# Redesigning a nanobody against acylphosphatase

A phenylalanine projects from a helix of acylphosphatase from *Azovibrio restrictus*, next to a proline and a short way from two aspartates. This helix and the neighboring strands form the site for our binder, a nanobody. Every structure and binding effect here is a prediction; no design was made or tested.

Target sequence: MKSETMHLLISGLVQGVGYRASLQREATARHIEGWVRNLASGQVEALVCGTPFAIDSLLDWARQGPPGARVDEIGCEPSSASVPPGYGFQVHPSP

Starting nanobody: DVQLQASGGGSVQAGGSLRLSCVASQNVSSFYFIGWYRQVPGSQRERVALILNDDIDYAGSVEGRFTISRDNAKNSIYLQMNNLKPEDSAVYYCRAFHRREYWGQGTQVTVSS

Predicted complex (target, then binder):
Amino acid sequence: MKSETMHLLISGLVQGVGYRASLQREATARHIEGWVRNLASGQVEALVCGTPFAIDSLLDWARQGPPGARVDEIGCEPSSASVPPGYGFQVHPSP
Amino acid sequence: DVQLQASGGGSVQAGGSLRLSCVASQNVSSFYFIGWYRQVPGSQRERVALILNDDIDYAGSVEGRFTISRDNAKNSIYLQMNNLKPEDSAVYYCRAFHRREYWGQGTQVTVSS
């Protein structure tokens, strides 16, 4: 099964609305591994590893987010970071 | 702003071939995510073929029959569709992602039994 690792930078009203927990649920349902965290900038940052179809599906959800979110932009770039097999999808502490 | 123009649709008998093209208004080499989708009236749009970075994924129903590719020199994305079946009849859309998503106009593919 082919997988890509992508770095996401999500901008908008995306903190304090349950975005990270919701992204964890949606990523887990799609068998996407990686992590998500809040940044001091107000953005949400994520590393997602999965198939092209799974990542596309996650991005469709991520552009909407949970109720109360307003997603203005999602930056999406390839990442050389690795996600160990079996890591699951974790919420990480803010840096 | 990115403009995408899809073309190459038409009517063909089952077993035939078509090649869809999608021309971008700017350099497609900057897109990490490009793909083809299709929609039958009354149904949700489905993923047909995607390129994400260097990886390609196909819907199971088209694997082995369809080939997605891109030509950076021509700012174009292609879908070669071989051994077409009536079930492949749909409006086909191209899509690209660079910071935000961009969709092309649809092009109709009709496959007669």

Numbering is sequential along each chain, without an antibody numbering scheme. Each step changes the running best, initially the starting nanobody, and is compared with it.

## Step 1: L52->I/R95->G

Is L52->I/R95->G predicted to strengthen or weaken binding? It is predicted to weaken it greatly.

In CDR2, binder L52 rests against target E4, M6, P52 and I55. In CDR3, binder R95 forms salt bridges with target D56 and D60, though it lies near the like-charged target R63. Isoleucine branches closer to the backbone and glycine removes the charge. Either could matter, but the variant has no reliable pose to inspect.

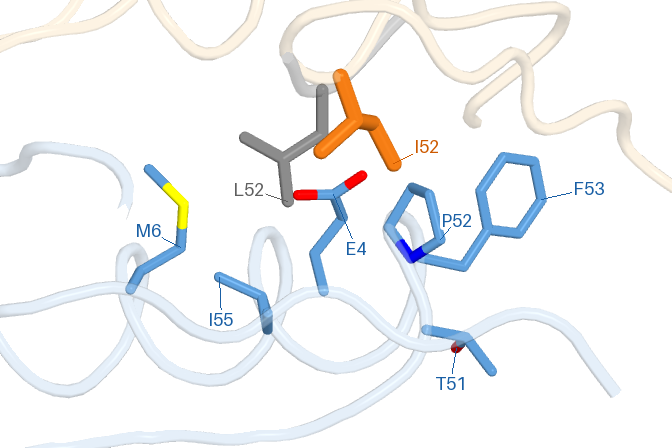
L52->I laid onto the earlier pose near target E4, M6, P52 and I55, with the old side chain gray, the new one orange and target residues blue. In every panel, a dashed line is a polar contact in that particular model; some don't hold up in repeat predictions, and the text doesn't count them.

## Step 2: L50->R/D57->N

Is L50->R/D57->N expected to be beneficial, detrimental or neutral? Strongly detrimental.

Binder L50, in CDR2, lies against target P52, F53 and D56. Binder D57, in the same loop, touches target P52 and F53 and hydrogen-bonds to the F53 backbone. The variant cannot be placed with confidence. Arginine may suit those nonpolar rings poorly, and asparagine gives up a charge.

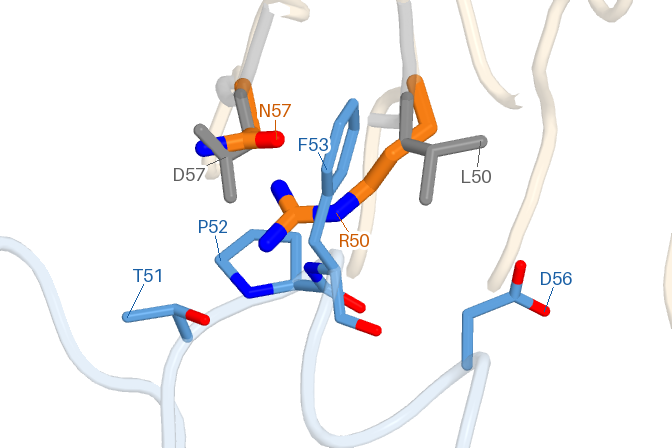
L50->R/D57->N laid onto the earlier pose beside target P52, F53 and D56.

## Step 3: L50->K/F97->N

Would L50->K/F97->N be a setback? Yes, predicted binding worsens sharply.

Lysine puts a charge where binder L50 meets target P52 and F53. Asparagine removes the CDR3 ring that covers target I74 and C76. No dependable pose emerges, plausibly because both changes trade nonpolar surface for groups that prefer water.

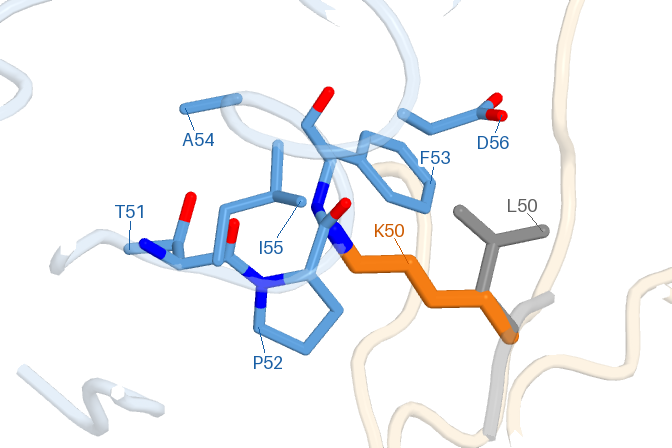
L50->K laid onto the earlier pose beside target P52, F53 and D56.

## Step 4: Y32->L/D57->N

Does Y32->L/D57->N make the modelled association less stable? Yes, much less stable.

Binder Y32, in CDR1, spreads across target M6, C76, E77 and P78, an area leucine may be too small to cover. The pose is uncertain, and binder N57 was also present in step 2, so the loss cannot be pinned on the leucine.

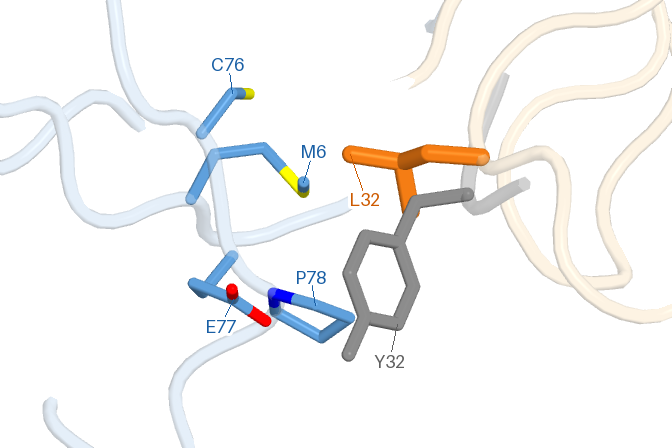
Y32->L with target M6, C76, E77 and P78.

## Step 5: F97->Y/R99->W

Should we expect F97->Y/R99->W to strengthen or weaken binding? It is predicted to strengthen it greatly.

Binder F97 touches target I74 and C76. As tyrosine, it lies against target L59 and C76 and gains a hydrogen bond to target R63. Binder R99, also in CDR3, forms a salt bridge with target E73. Tryptophan instead covers target L9, G75 and E77, and its backbone hydrogen-bonds to that of target C76.

Elsewhere, binder F33 reaches target P52, while binder L52 leaves target I55 and binder R95 loses its bridge to target D60. Broad aromatic contact along the strand probably outweighs the lost charge pairs, though the two changes share the credit. Both carry forward into the running best.

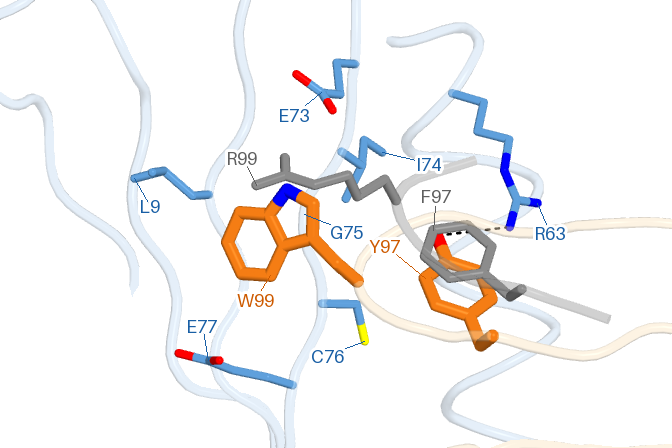
F97->Y/R99->W with target L9, R63, E73, G75, C76 and E77.

## Step 6: D57->V/R95->N

Is the predicted effect of D57->V/R95->N beneficial, detrimental or neutral? Detrimental, by a wide margin.

Valine's side chain cannot hydrogen-bond to the backbone of target F53, and asparagine cannot replace binder R95's salt bridge to target D56. Losing these polar anchors may explain why no trustworthy pose appears.

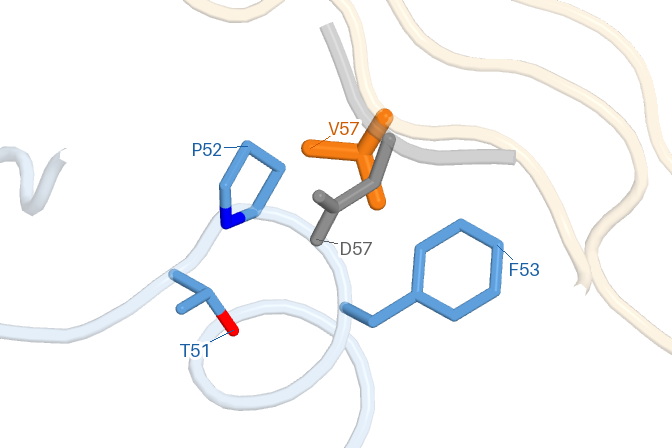
D57->V laid onto the earlier pose beside target T51, P52 and F53.

## Step 7: D55->N/D57->E

Would D55->N/D57->E move this binder backward? No, predicted binding improves.

Binder D55, in CDR2, touches target K2, E4 and P52, placing its negative charge close to that of E4. Asparagine keeps these contacts without the repulsion and hydrogen-bonds to the backbone of target K2. The longer binder E57 retains the aspartate's contacts with target P52 and F53 and adds a hydrogen bond to target T51. Binder N53 loses some contact with target E4.

Relieved repulsion and extra reach may both help. The two changes join the running best.

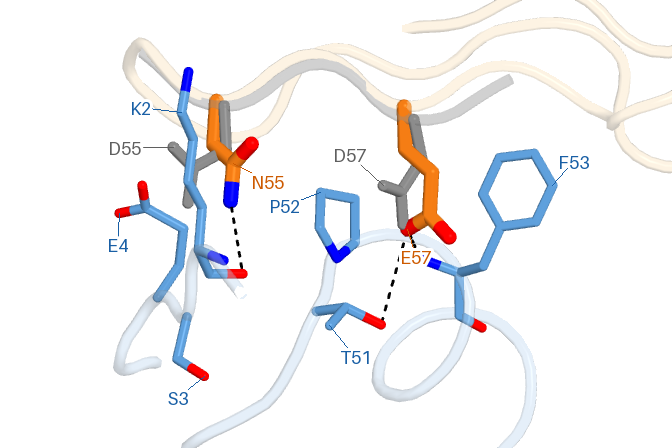
D55->N/D57->E with target K2, E4, T51, P52 and F53.

## Step 8: L52->D/E101->M

Does L52->D/E101->M destabilize the predicted complex? Yes, severely.

Binder D52 loses leucine's contact with target M6 and brings a negative charge up to target E4. In CDR3, binder M101 still touches target R63 but lacks glutamate's salt bridge. Binder F33 and Y37 also lose packing against target D56. The new repulsion and lost pairing likely outweigh binder R95's recovered bridge to target D60.

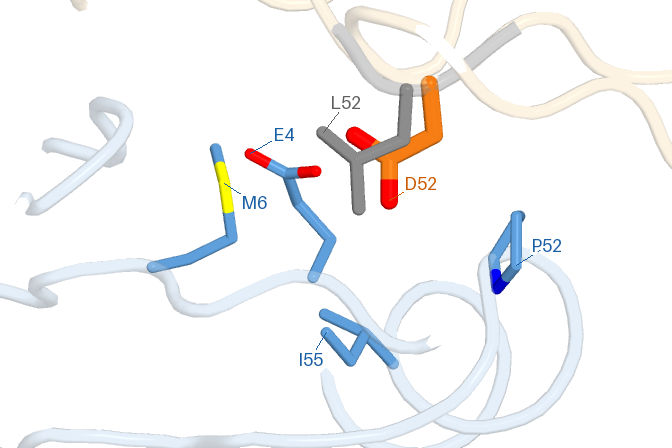
L52->D with target E4, M6, P52 and I55.

## Step 9: L50->S/E57->L

Is L50->S/E57->L predicted to tighten or loosen binding? To loosen it greatly.

Serine offers little to pack against target P52 and F53, while leucine's side chain cannot make binder E57's hydrogen bonds. The pose is unreliable, but the result suggests that it matters which position is polar and which is nonpolar.

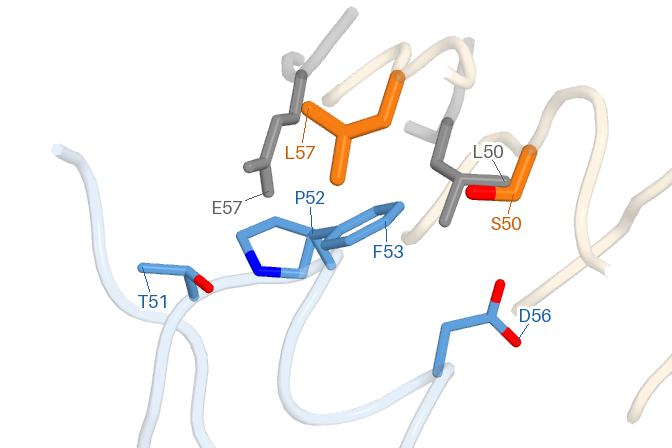
L50->S/E57->L with target T51, P52, F53 and D56.

## Step 10: F33->R/E101->K

Would you expect F33->R/E101->K to be beneficial, detrimental or neutral? The prediction is strongly detrimental.

Binder F33, in CDR1, sits against target P52, D56 and L59, so arginine brings charge to a partly nonpolar patch. Lysine reverses the charge that pairs binder E101 with target R63. Both are plausible penalties, though there is no credible pose to check them against.

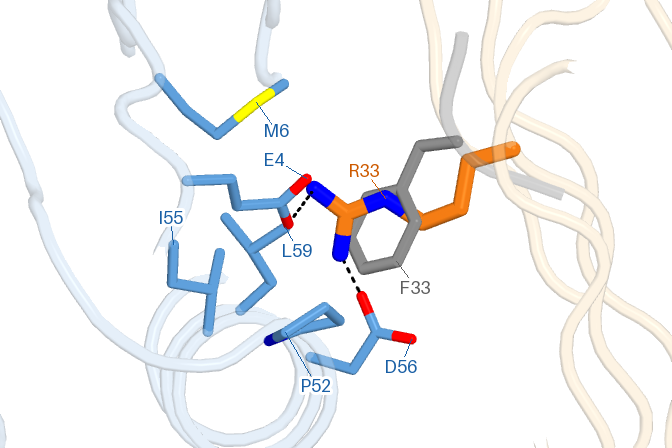
F33->R with target P52, D56 and L59.

## Step 11: L52->E/N55->Q

Would L52->E/N55->Q be a setback? Yes, computed binding falls steeply.

Glutamate replaces a leucine next to target E4 and M6, risking the repulsion seen in step 8. Glutamine lengthens the side chain at binder position 55 and may disturb the hydrogen bond to target K2. With the pose unresolved, both explanations are tentative.

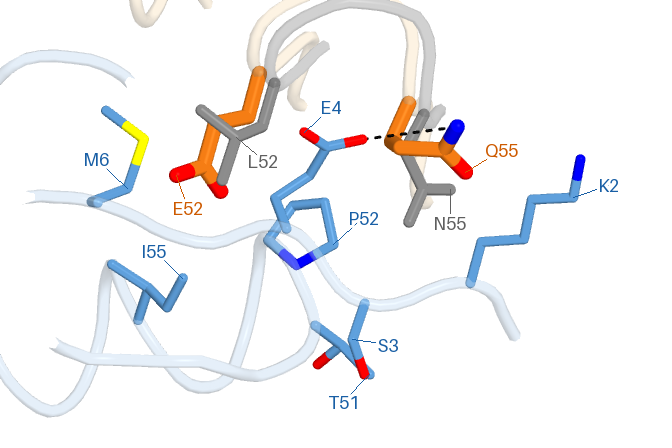
L52->E/N55->Q with target K2, E4, M6 and P52.

## Step 12: W99->N/R100->W

Does W99->N/R100->W make the modelled association less stable? Yes, it becomes less stable.

Binder N99 only grazes target I74, giving up tryptophan's strand contacts. Binder W100 lies against target E73, where arginine makes a salt bridge in the running best. Binder Y97 lets go of target L59 and R63 and hydrogen-bonds to the backbone of target I74 instead. A tryptophan one position along CDR3 seems unable to do the same job.

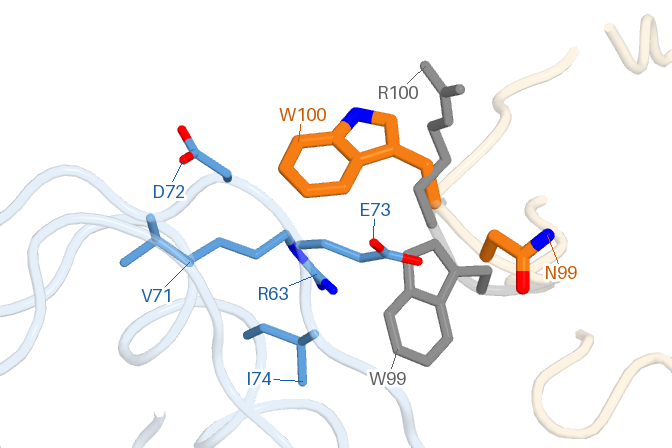
W99->N/R100->W near target R63, E73 and I74, with the old binder laid onto the new pose.

## Step 13: E57->D/W99->R

Is E57->D/W99->R predicted to strengthen or weaken binding? It is predicted to weaken it greatly.

Both changes restore starting residues. Binder D57 keeps its hydrogen bond to the target F53 backbone and touches target M1, but loses target T51. Binder R99 merely brushes target E73 and I74, and binder Y97 again leaves target L59 and R63. Both loops appear to surrender useful contacts.

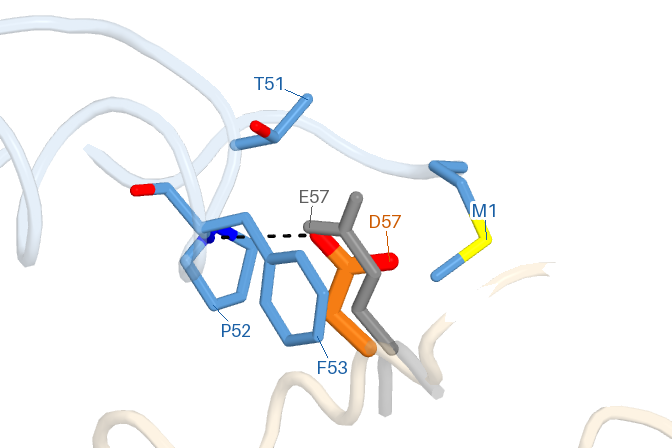
E57->D with target M1, T51, P52 and F53.

## Step 14: R95->H/W99->R

Is R95->H/W99->R expected to be beneficial, detrimental or neutral? Heavily detrimental.

Histidine, shorter and usually uncharged, hardly reaches target D56. Binder R99 finds a salt bridge with target E77, but tryptophan's contacts are gone and binder Y32 pulls away from target M6 and C76. The new charge pair is apparently too little compensation.

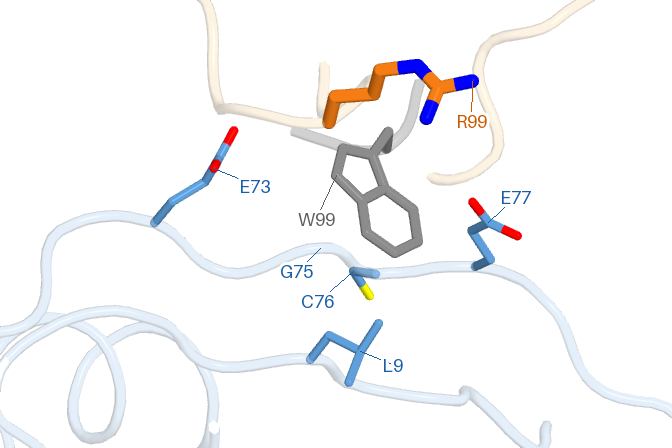
W99->R with target L9, G75, C76 and E77.

## Step 15: W99->R/E101->M

Would W99->R/E101->M move this binder backward? Yes, predicted binding worsens.

Binder R99 makes only glancing contact with target E73 and I74, and binder M101 touches target R63 without a salt bridge. Binder Y32 again loses target M6 and C76, although binder R95 regains target D60. Every replacement of W99 has accompanied a predicted loss, which points to its value, though it never changes alone.

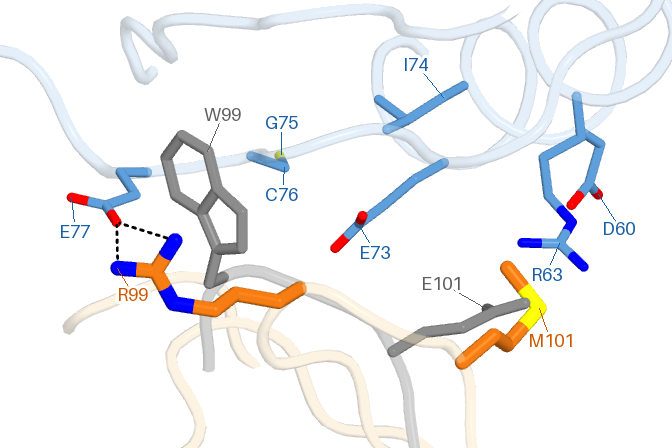
W99->R/E101->M with target R63, E73, I74 and C76.

## Step 16: Y32->F/A59->F

Does Y32->F/A59->F destabilize the predicted complex? Yes, it does.

Binder F32 keeps tyrosine's packing but loses the hydrogen bond to the target C76 backbone seen in the running best. In CDR2, binder F59 touches target F53, as alanine does, while binder L50 loses that contact. The missing hydrogen bond may matter, and the larger ring may displace a neighbor.

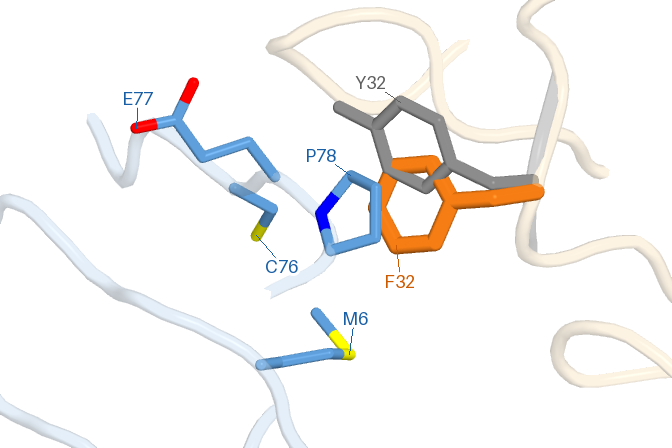
Y32->F with target M6, C76, E77 and P78.

## Step 17: F33->I/N53->L

Should we expect F33->I/N53->L to strengthen or weaken binding? It is predicted to weaken it.

Binder I33 loses target P52 and scarcely reaches target D56 and L59. In CDR2, binder L53 rests against target E4 and P78 but lacks asparagine's hydrogen bond to E4. Binder Y32 also loses its hydrogen bond to target C76. Nonpolar character alone seems a poor substitute for shape and polar pairing.

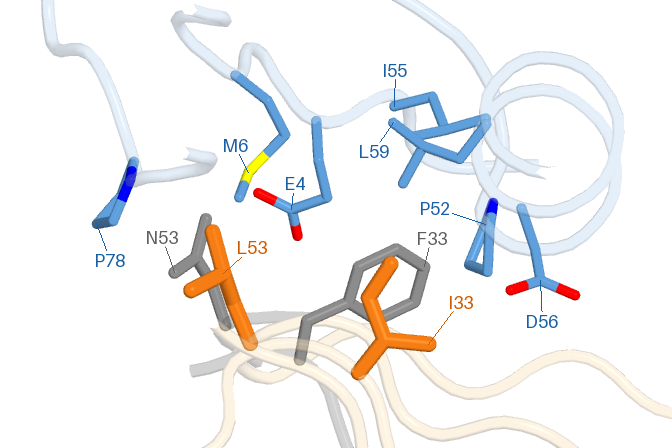
F33->I/N53->L with target E4, P52, D56, L59 and P78.

## What this target wants from a binder

The best design overall comes from step 7 and carries D55->N/D57->E/F97->Y/R99->W. It is predicted to bind far better than the starting nanobody, with a confidently modelled interface.

Final nanobody: DVQLQASGGGSVQAGGSLRLSCVASQNVSSFYFIGWYRQVPGSQRERVALILNDNIEYAGSVEGRFTISRDNAKNSIYLQMNNLKPEDSAVYYCRAYHWREYWGQGTQVTVSS

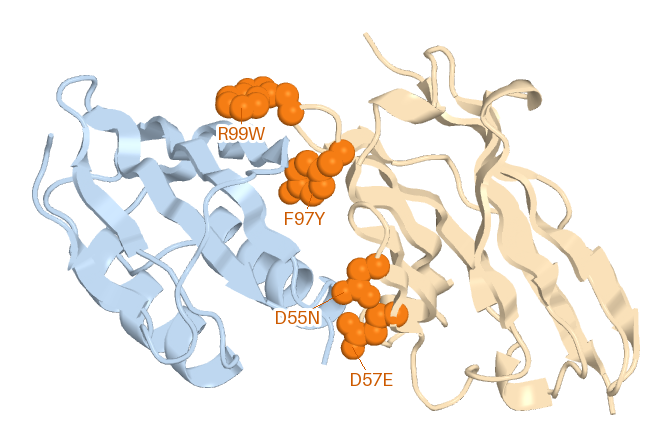
The final complex, with the target pale blue, the binder pale orange and side chains that differ from the start as orange spheres.

Because changes always come in pairs, preferences at single positions are inferences. Along the target's strands, the predictions favor aromatic residues: binder W99 over target L9, G75 and E77, binder Y32 against target M6 and C76, and binder Y97 reaching from target C76 to L59 and R63.

Around target P52 and F53, they favor nonpolar packing from binder F33, L50 and L52, with a small A59. Polar residues belong at the rim: binder E57 for target T51 and the F53 backbone, and neutral binder N53 and N55 near target E4.

Charges do best with an opposite partner. Binder R95 pairs with target D56, binder R100 with target E73, and binder E101 with target R63. In the framework, which is never varied, binder R47 bridges to target D56 and D60, and binder Y37 hydrogen-bonds to target D56.

The predictions argue against acids near target E4, a positive charge facing target R63 from binder position 101, charged or small replacements for binder F33, L50 and L52, and giving up binder R95 or W99.